The patch of the toxin CcdB covered by this antibody Fv is mostly loops: an arginine-rich stretch near the start of the chain, a glycine-rich turn just past a short helix, and a pair of neighbouring glutamines.

The target sequence is: MVIRRFDVYRNPEPRSTRSFPYLLVIQSELLDALPTVVVVPLVRTSMLGGRPAERLNPELIVDGEKVYMLTQQLGAVSIKSLTKYLSNLDAARDVITLALDFLFTGI

The starting Fv is: VH: QVQLVQSGAEVKKPGASVKVSCKASGYTFTLPPIHWVRQAPGQGLEWIGEFITRDDETNYNEKFKSKATMTVDTSTNTAYMELSSLRSEDTAVYYCASLLVDLDGSFKAYWGQGTLVTVSS VL: DIQMTQSPSSLSASVGDRVTITCSASSSVGSVYWYQQKPGKAPKLLIYDTDSLQSGVPSRFSGSGSGTDYTFTISSLQPEDIATYYCQQLDYLPLTFGQGTKVEIK

Modelled complex:
């Protein structure tokens, strides 16, 4: 099935659910022929030890939970591993896109 | 470098209370979650609870809910744990620890040096 | 509450021996964390997320497992590895530790 940009999935890795609960899809759905998808980990705001960078690590809301987008920790995962869909954060597209632009261009 | 420095050893009589402090140094942002762990002499580690600073939220192990009170002073980056109605079985080393995720995604654990609380008549 | 049971509770081995400690959870957890504690010192995290080695920890330490069954291994025991080792789960409150495994040199 098509994974859409800004979909949020539960992290499929057996990790602490207190730290990295969610993955944010940042890849365009127009690239749906690829077997992998680029994601950004979301960390609960309560668990982050370092200072979030204002533009790079924006605060987002997933199912009522506050998270930081760890943009600099983006990676690729198998599309088959993403099975637990939660929500879509298109409403925060400007903030997410600004973080991605800052990561890649510094502007 | 993040360090957790705890207050010194305490000797108390049964029925008294004690307040152990845990000061974070080397940290330039909001104090991360602080956990409290005890270790009775010759025994293992036992989780007392956590204070989640950013959410002003506490979670206690039910075993300690009536014994321990955890607070944080964000102006000094110091966590406190008060133990009330001390009994001899409360004699232990009490640790503070910060369990967190860094900006590189790695998990980190920072431990204080421990505070010996001795309860004797 | 998730009970974490370590085995053995103590062991004695020679320098160079392979040492294996198991940690069994009373119900499934996502991962475990392994600590080393030397006498008079605070616990030190060696392995996080079951199999990830903490920075500065020697490669002779390793972890594995999933679900309820987890293993900690020292591939070649060194004299400085004399300590008590604890597993911990962080997925469910209350957070719980194993009872510890004391490792000594013969």
């Amino acid at each position: 099935m098509v994974i859409r940009r800004f979909d949020v999935y539960r992290n499929p890795e057996p990790r602490s659910t207190r730290s990295f609960p969610y993955l944010l899809v940042i890849q365009s759905e127009l690239l749906d022929a690829l077997p992998t998808v680029v994601v950004v980990p979301l960390v609960r705001t309560s668990m982050l030890g370092g200072r979030p960078a204002e533009r790079l690590n924006p605060e987002l809301i997933v199912d009522g939970e506050k998270v930081y987008m760890l943009t600099q920790q983006l990676g690729a995962v198998s599309i088959k591993s993403l099975t637990k869909y939660l929500s879509n954060l298109d409403a925060a597209r400007d903030v997410i896109t600004l973080a991605l632009d800052f990561l890649f261009t510094g502007i | 470098q993040v360090q957790l420095v705890q207050s010194g050893a305490e000797v108390k009589k049964p029925g008294a209370s004690v307040k152990v402090s845990c000061k974070a140094s080397g940290y330039t942002f909001t104090l991360p979650p602080i956990h409290w762990v005890r270790q009775a002499p010759g025994q293992g580690l036992e989780w007392i609870g956590e204070f989640i600073t950013r959410d002003d939220e506490t979670n206690y192990n039910e075993k300690f809910k009536s014994k321990a009170t955890m607070t944080v002073d964000t102006s000094t980056n110091t966590a406190y744990m008060e133990l009330s109605s001390l009994r001899s079985e409360d004699t232990a080393v009490y640790y503070c620890a910060s369990l967190l995720v860094d900006l590189d995604g790695s998990f980190k654990a920072y431990w204080g040096q421990g505070t010996l609380v001795t309860v004797s008549s | 509450d998730i009970q974490m049971t370590q085995s053995p509770s103590s062991l004695s081995a020679s320098v160079g021996d392979r040492v294996t400690i198991t940690c069994s959870a009373s119900s499934s957890v996502g991962s475990v964390y392994w600590y080393q504690q030397k006498p008079g010192k605070a616990p030190k995290l060696l392995i996080y997320d079951t199999d990830s080695l903490q920075s500065g920890v020697p490669s002779r330490f390793s972890g594995s497992g999933s679900g309820t069954d987890y293993t900690f291994t020292i591939s070649s025991l060194q004299p400085e590895d004399i300590a008590t080792y604890y597993c911990q789960q962080l997925d469910y409150l209350p957070l719980t530790f194993g009872q510890g495994t004391k490792v000594e040199i013969k």

HC and LC denote the antibody's heavy and light chains, and numbering runs sequentially along each chain. All structures and outcomes here are model predictions, with no experimental test behind them.

At the outset, CDR-H3 lies along target M47 to G50, while the LC meets target R15 and T17. Each design is built on the best so far, the template, and compared with it.

What does HC P33D do in CDR-H1? It ranks worse. Proline rested against target S46, and aspartate hydrogen-bonds to it instead, while LC D91 loses its bond to the target T17 backbone. The new bond may not repay the cost of burying a charge.

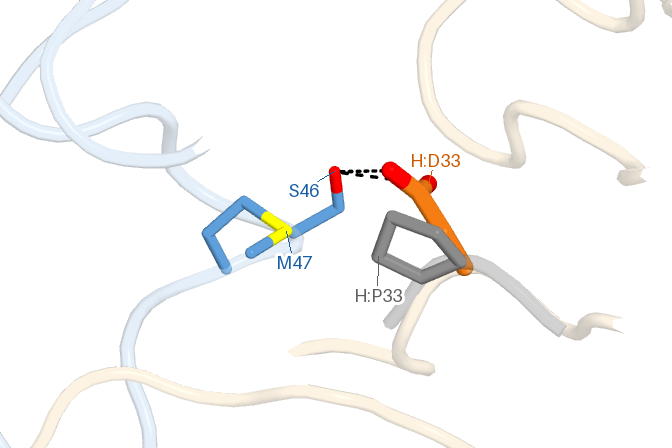
HC P33D near target S46 and M47, with the old binder overlaid on the new pose: old side chain gray, new one orange, target residues blue. Each close-up shows one of several predicted models, with close polar atoms joined by dashes; the text counts only contacts that most of the models share.

How do HC L100Y in CDR-H3 and LC D49Y in CDR-L2 fare together? Predicted binding is stronger, and this becomes the template. HC Y100 sits against target G49, as leucine did. LC Y49 gives up a salt bridge to target R15 but spreads across R15, S16 and F20. Broad aromatic contact may suit this loop, though either mutation could be responsible.

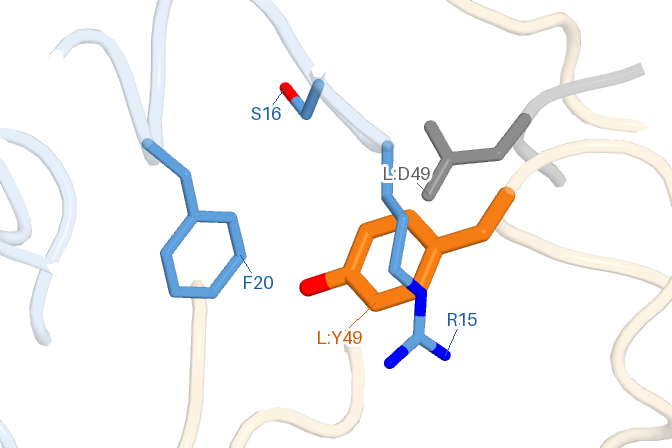
LC D49Y beside target R15, S16 and F20.

What happens with HC Y100F? The ranking barely moves, so tyrosine stays. Both rings lie against target G49, suggesting that the hydroxyl adds little.

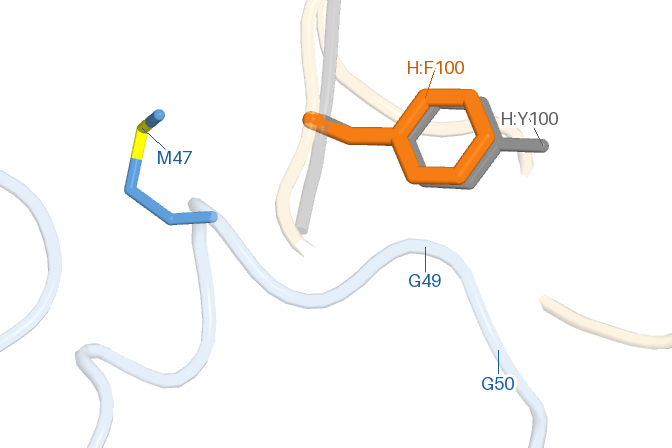
HC Y100F with target M47, G49 and G50.

What about HC F107M in CDR-H3 with LC D91N in CDR-L3? Computed binding is about level, and neither is kept. Both HC side chains only graze target M47. Asparagine loses the aspartate's hydrogen bond to the target T17 backbone, so that bond appears dispensable here.

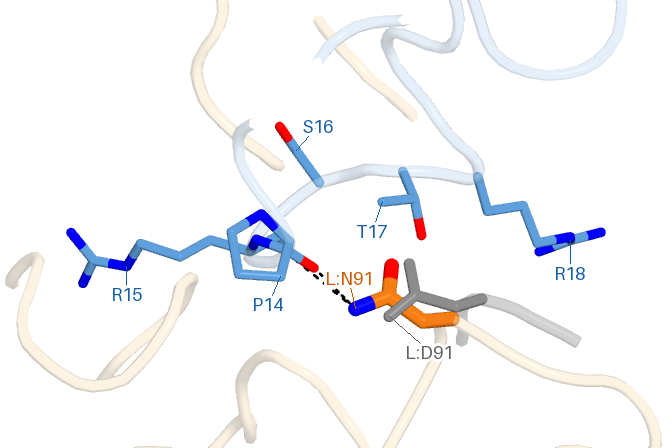
LC D91N along target P14 to R18.

How does HC R54K play out in CDR-H2? It ranks about the same, and the template stands. Arginine hydrogen-bonds to the backbone of target T45, L48 and G50, whereas lysine merely leans on T45. Those bonds seem worth less than they look.

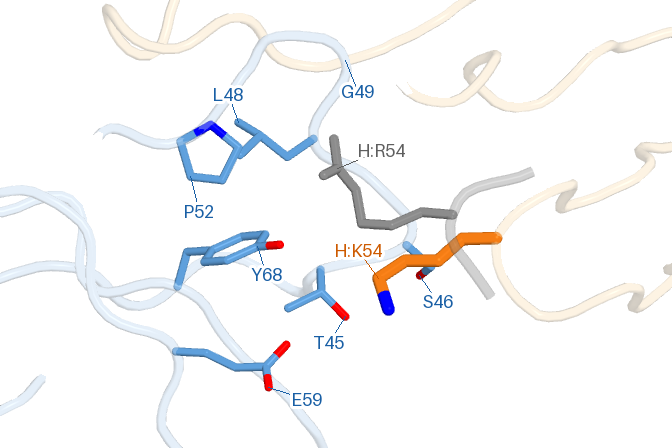
HC R54K near target T45, L48 and Y68.

What comes of pairing LC S31H in CDR-L1 with LC D91L? The modelled interaction gets weaker. The original residues hydrogen-bond to the backbone of target R15 and T17, respectively, and their replacements touch the same residues without bonding. Losing both polar contacts may be the cost, although HC contacts shift too.

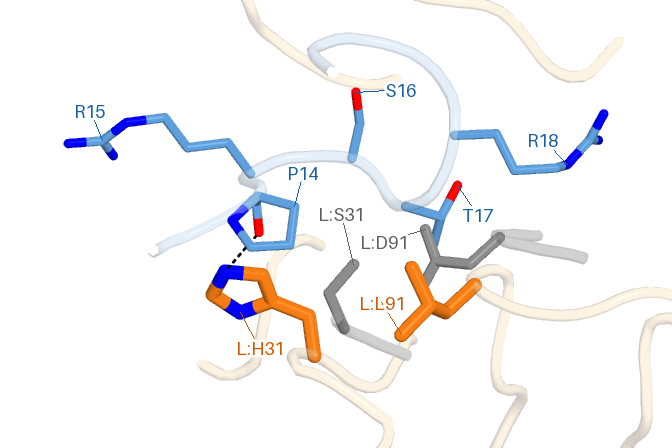
LC S31H and D91L along target P14 to R18.

And HC D55Y in CDR-H2 with LC D91E? The pair is level by the score and is not adopted. Tyrosine turns a glancing contact with target T45 into a closer one. The longer glutamate hydrogen-bonds to target T17 and the R18 backbone, plausibly an even trade for the aspartate's bond.

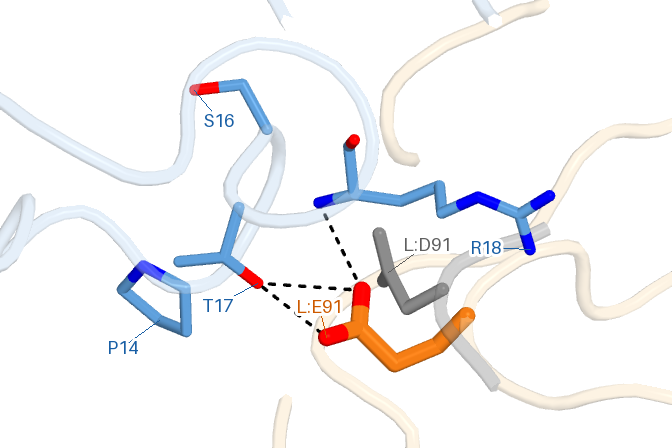
LC D91E beside target T17 and R18.

What is the effect of LC S52Y in CDR-L2? Predicted binding hardly changes, so serine remains. Its hydrogen bond to target R15 gives way to a faint touch from the ring, which suggests a peripheral position.

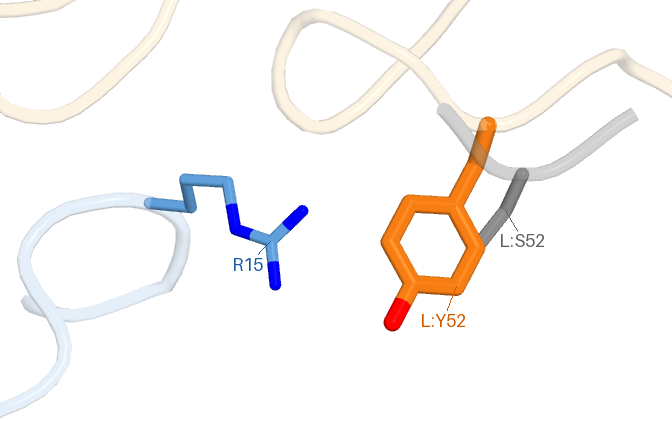
LC S52Y next to target R15.

Where do HC V101W in CDR-H3 and LC S31R lead? The design ranks far worse, and the model cannot place it reliably on the target. Valine nestled among target F20, V43 and M47, its backbone bonded to M47 and G49, while serine bonded to the target R15 backbone. Tryptophan may be too big for that niche, but arginine could also be to blame.

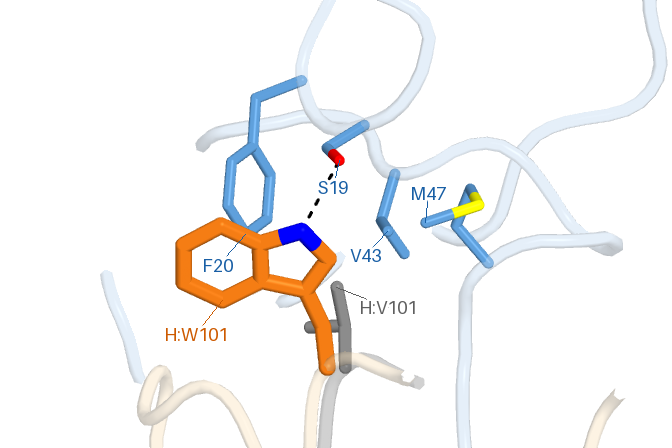
HC V101W with target S19, F20, V43 and M47.

How about HC R54P with LC L93P in CDR-L3? Computed binding holds roughly steady, and the template is unchanged. HC P54 lacks the arginine's bonds to the target backbone, and LC position 93 only brushes target R18 either way. Even the salt bridge from HC E50 to target R18 disappears without an evident net penalty.

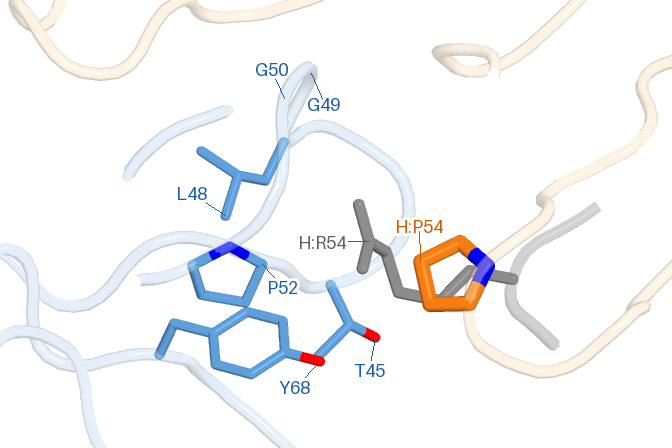
HC R54P near target T45, G50 and Y68.

What does LC D91F do by itself? Predicted binding is weaker. The ring makes scant contact with target T17 and R18 and cannot replace the aspartate's hydrogen bond. The HC E50 salt bridge and the bond from HC D104 to target Q73 also go. Since designs with asparagine or glutamate held level, hydrophobic bulk is probably a greater problem than the missing bond.

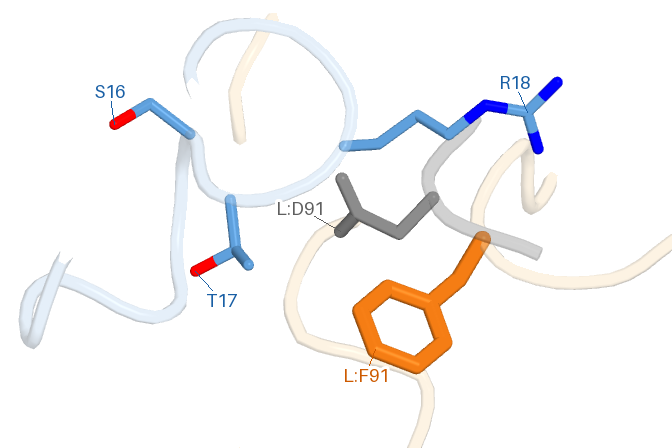
LC D91F beside target S16, T17 and R18.

What follows from HC L103G in CDR-H3 plus LC D91G? The result is far inferior by the score, with no trustworthy binding position. Leucine had covered target L48, G50 and R51, and aspartate had met target T17. Removing both side chains probably strips away contact and loosens both loops.

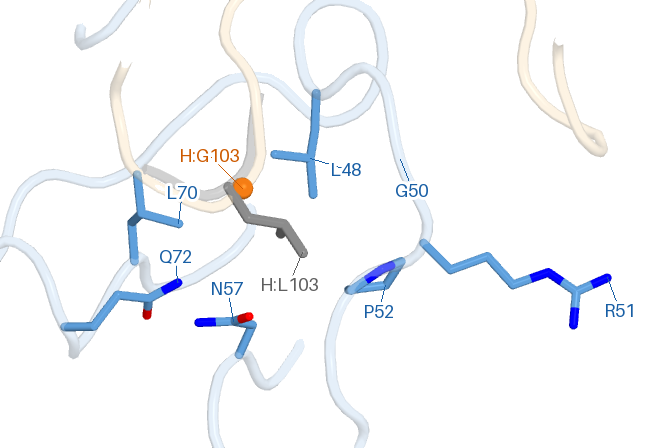
HC L103G with target L48, G50, R51 and Q72.

How does HC L103I combine with LC Y49T? Computed binding goes down sharply. Isoleucine keeps target L48 and the backbone bond to Q72 but no longer reaches G50 or R51. Threonine retains target R15 and loses S16 and F20. Coverage shrinks at both sites, so the loss cannot be assigned to just one.

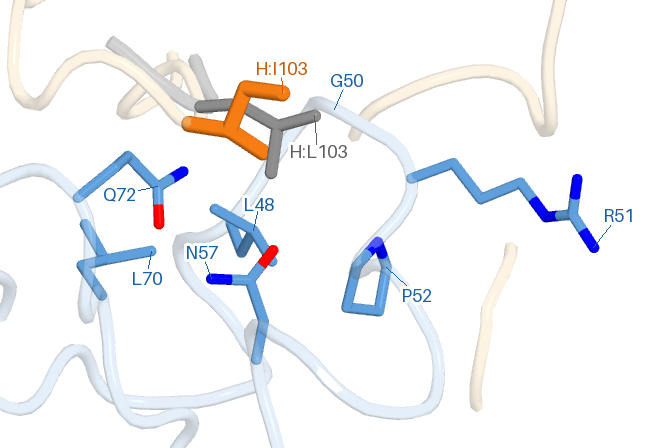
HC L103I with target L48, G50, R51 and Q72.

What does LC G30S change in CDR-L1? It ranks better and takes over as the template. Glycine only skirted the target loop, whereas serine hydrogen-bonds to target T17 and its backbone. A small polar side chain seems to fit an unused space.

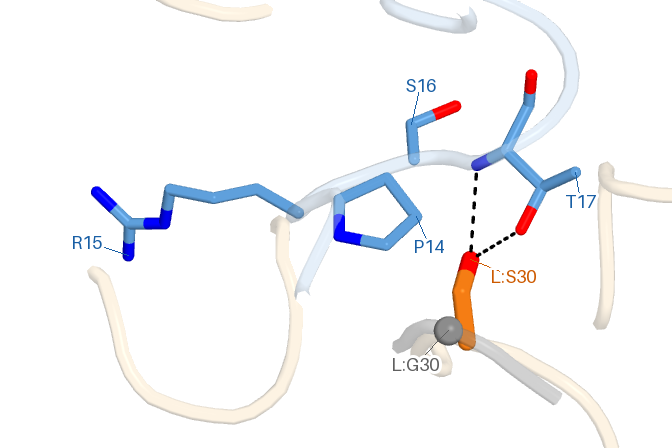
LC G30S along target P14 to T17.

And what of HC L103M? The modelled interaction is about as strong as before, so leucine stays. Methionine keeps the contacts with target L48, R51 and Q72 and adds G50, P52 and N57. Its greater flexibility may offset the wider reach.

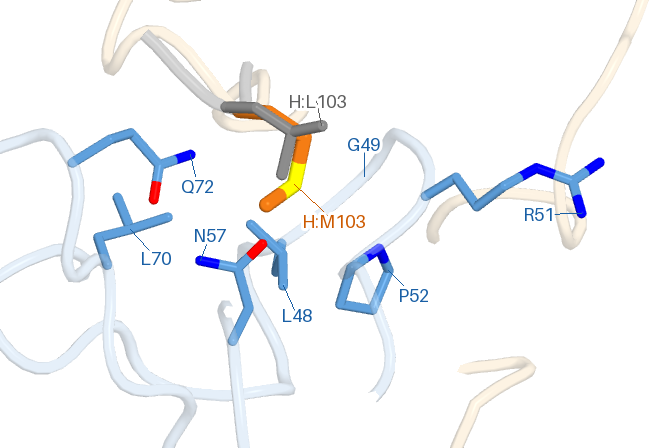
HC L103M near target L48, R51, P52 and N57.

How do HC F29W in CDR-H1 and HC G105A in CDR-H3 perform? They are superior by the score, and both enter the template. Tryptophan extends the ring's footprint from target G50 and R51 to P52 and Y68. Alanine settles against target F20 and Q73, which glycine scarcely reached. Either or both may help, despite some contacts lost elsewhere.

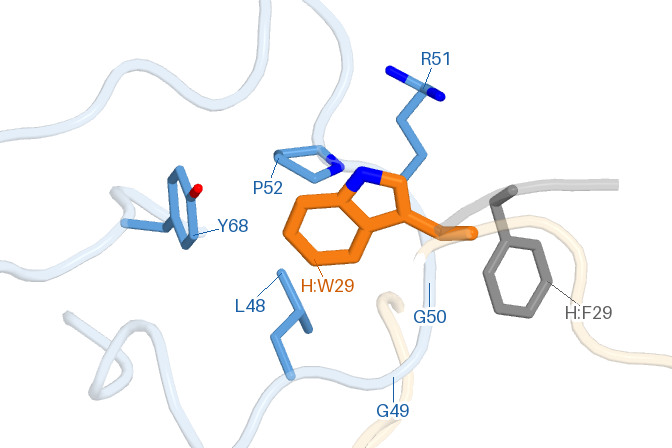
HC F29W with target G50, R51, P52 and Y68.

What happens on making LC Y49L? Predicted binding is much weaker. Both residues rest on target R15, and LC D91 loses some contact with target T17, which hardly explains so large a drop. An aromatic face may suit the arginine's flat, charged end in a way leucine cannot.

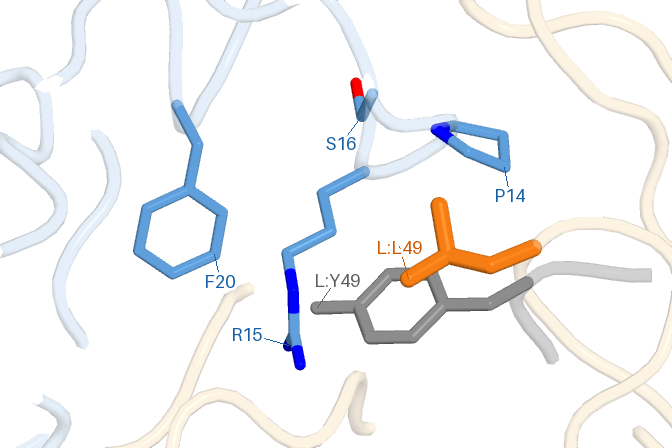
LC Y49L beside target R15, S16 and F20.

What about LC S30D? It ranks about equally, and serine is retained. Aspartate keeps the contact with target P14 and the bond to the T17 backbone, and adds a bond to T17's side chain. LC D91 loses its hold on that residue, so the changes may cancel.

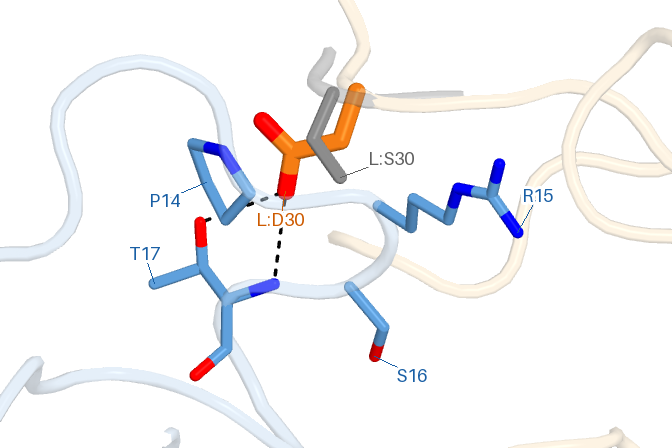
LC S30D along target P14 to T17.

The best design overall carries HC F29W, L100Y and G105A with LC G30S and D49Y. It ranks far better than the start, and its interface is predicted with confidence.

Its sequence is: VH: QVQLVQSGAEVKKPGASVKVSCKASGYTWTLPPIHWVRQAPGQGLEWIGEFITRDDETNYNEKFKSKATMTVDTSTNTAYMELSSLRSEDTAVYYCASLYVDLDASFKAYWGQGTLVTVSS VL: DIQMTQSPSSLSASVGDRVTITCSASSSVSSVYWYQQKPGKAPKLLIYYTDSLQSGVPSRFSGSGSGTDYTFTISSLQPEDIATYYCQQLDYLPLTFGQGTKVEIK

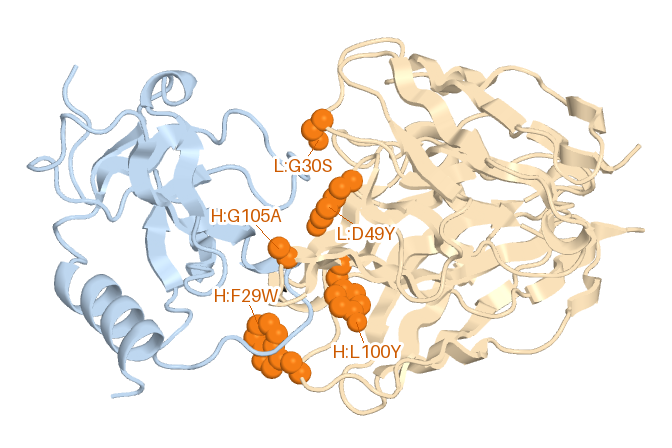
The final complex, with the target pale blue, the binder pale orange and the changed side chains as orange spheres.

For this target, the predictions favor a CDR-H3 whose backbone bonds to target M47, G49, Q72 and Q73. Around it they favor tyrosine or phenylalanine at HC 100, compact valine at HC 101, and leucine or methionine at HC 103. Tryptophan at HC 29 and alanine at HC 105 are favored as a pair. Against the target's P14 to R18 loop, they favor tyrosine at LC 49, serine or aspartate at LC 30, serine left at LC 31, and a polar residue at LC 91. HC 54 and LC 52 appear forgiving.

The clearest things to avoid are leucine at LC 49, phenylalanine at LC 91 and aspartate at HC 33, each unfavorable alone. Enlarging HC 101 or LC 31, and putting glycine or isoleucine at HC 103, also look risky, although the evidence there comes only from paired mutations.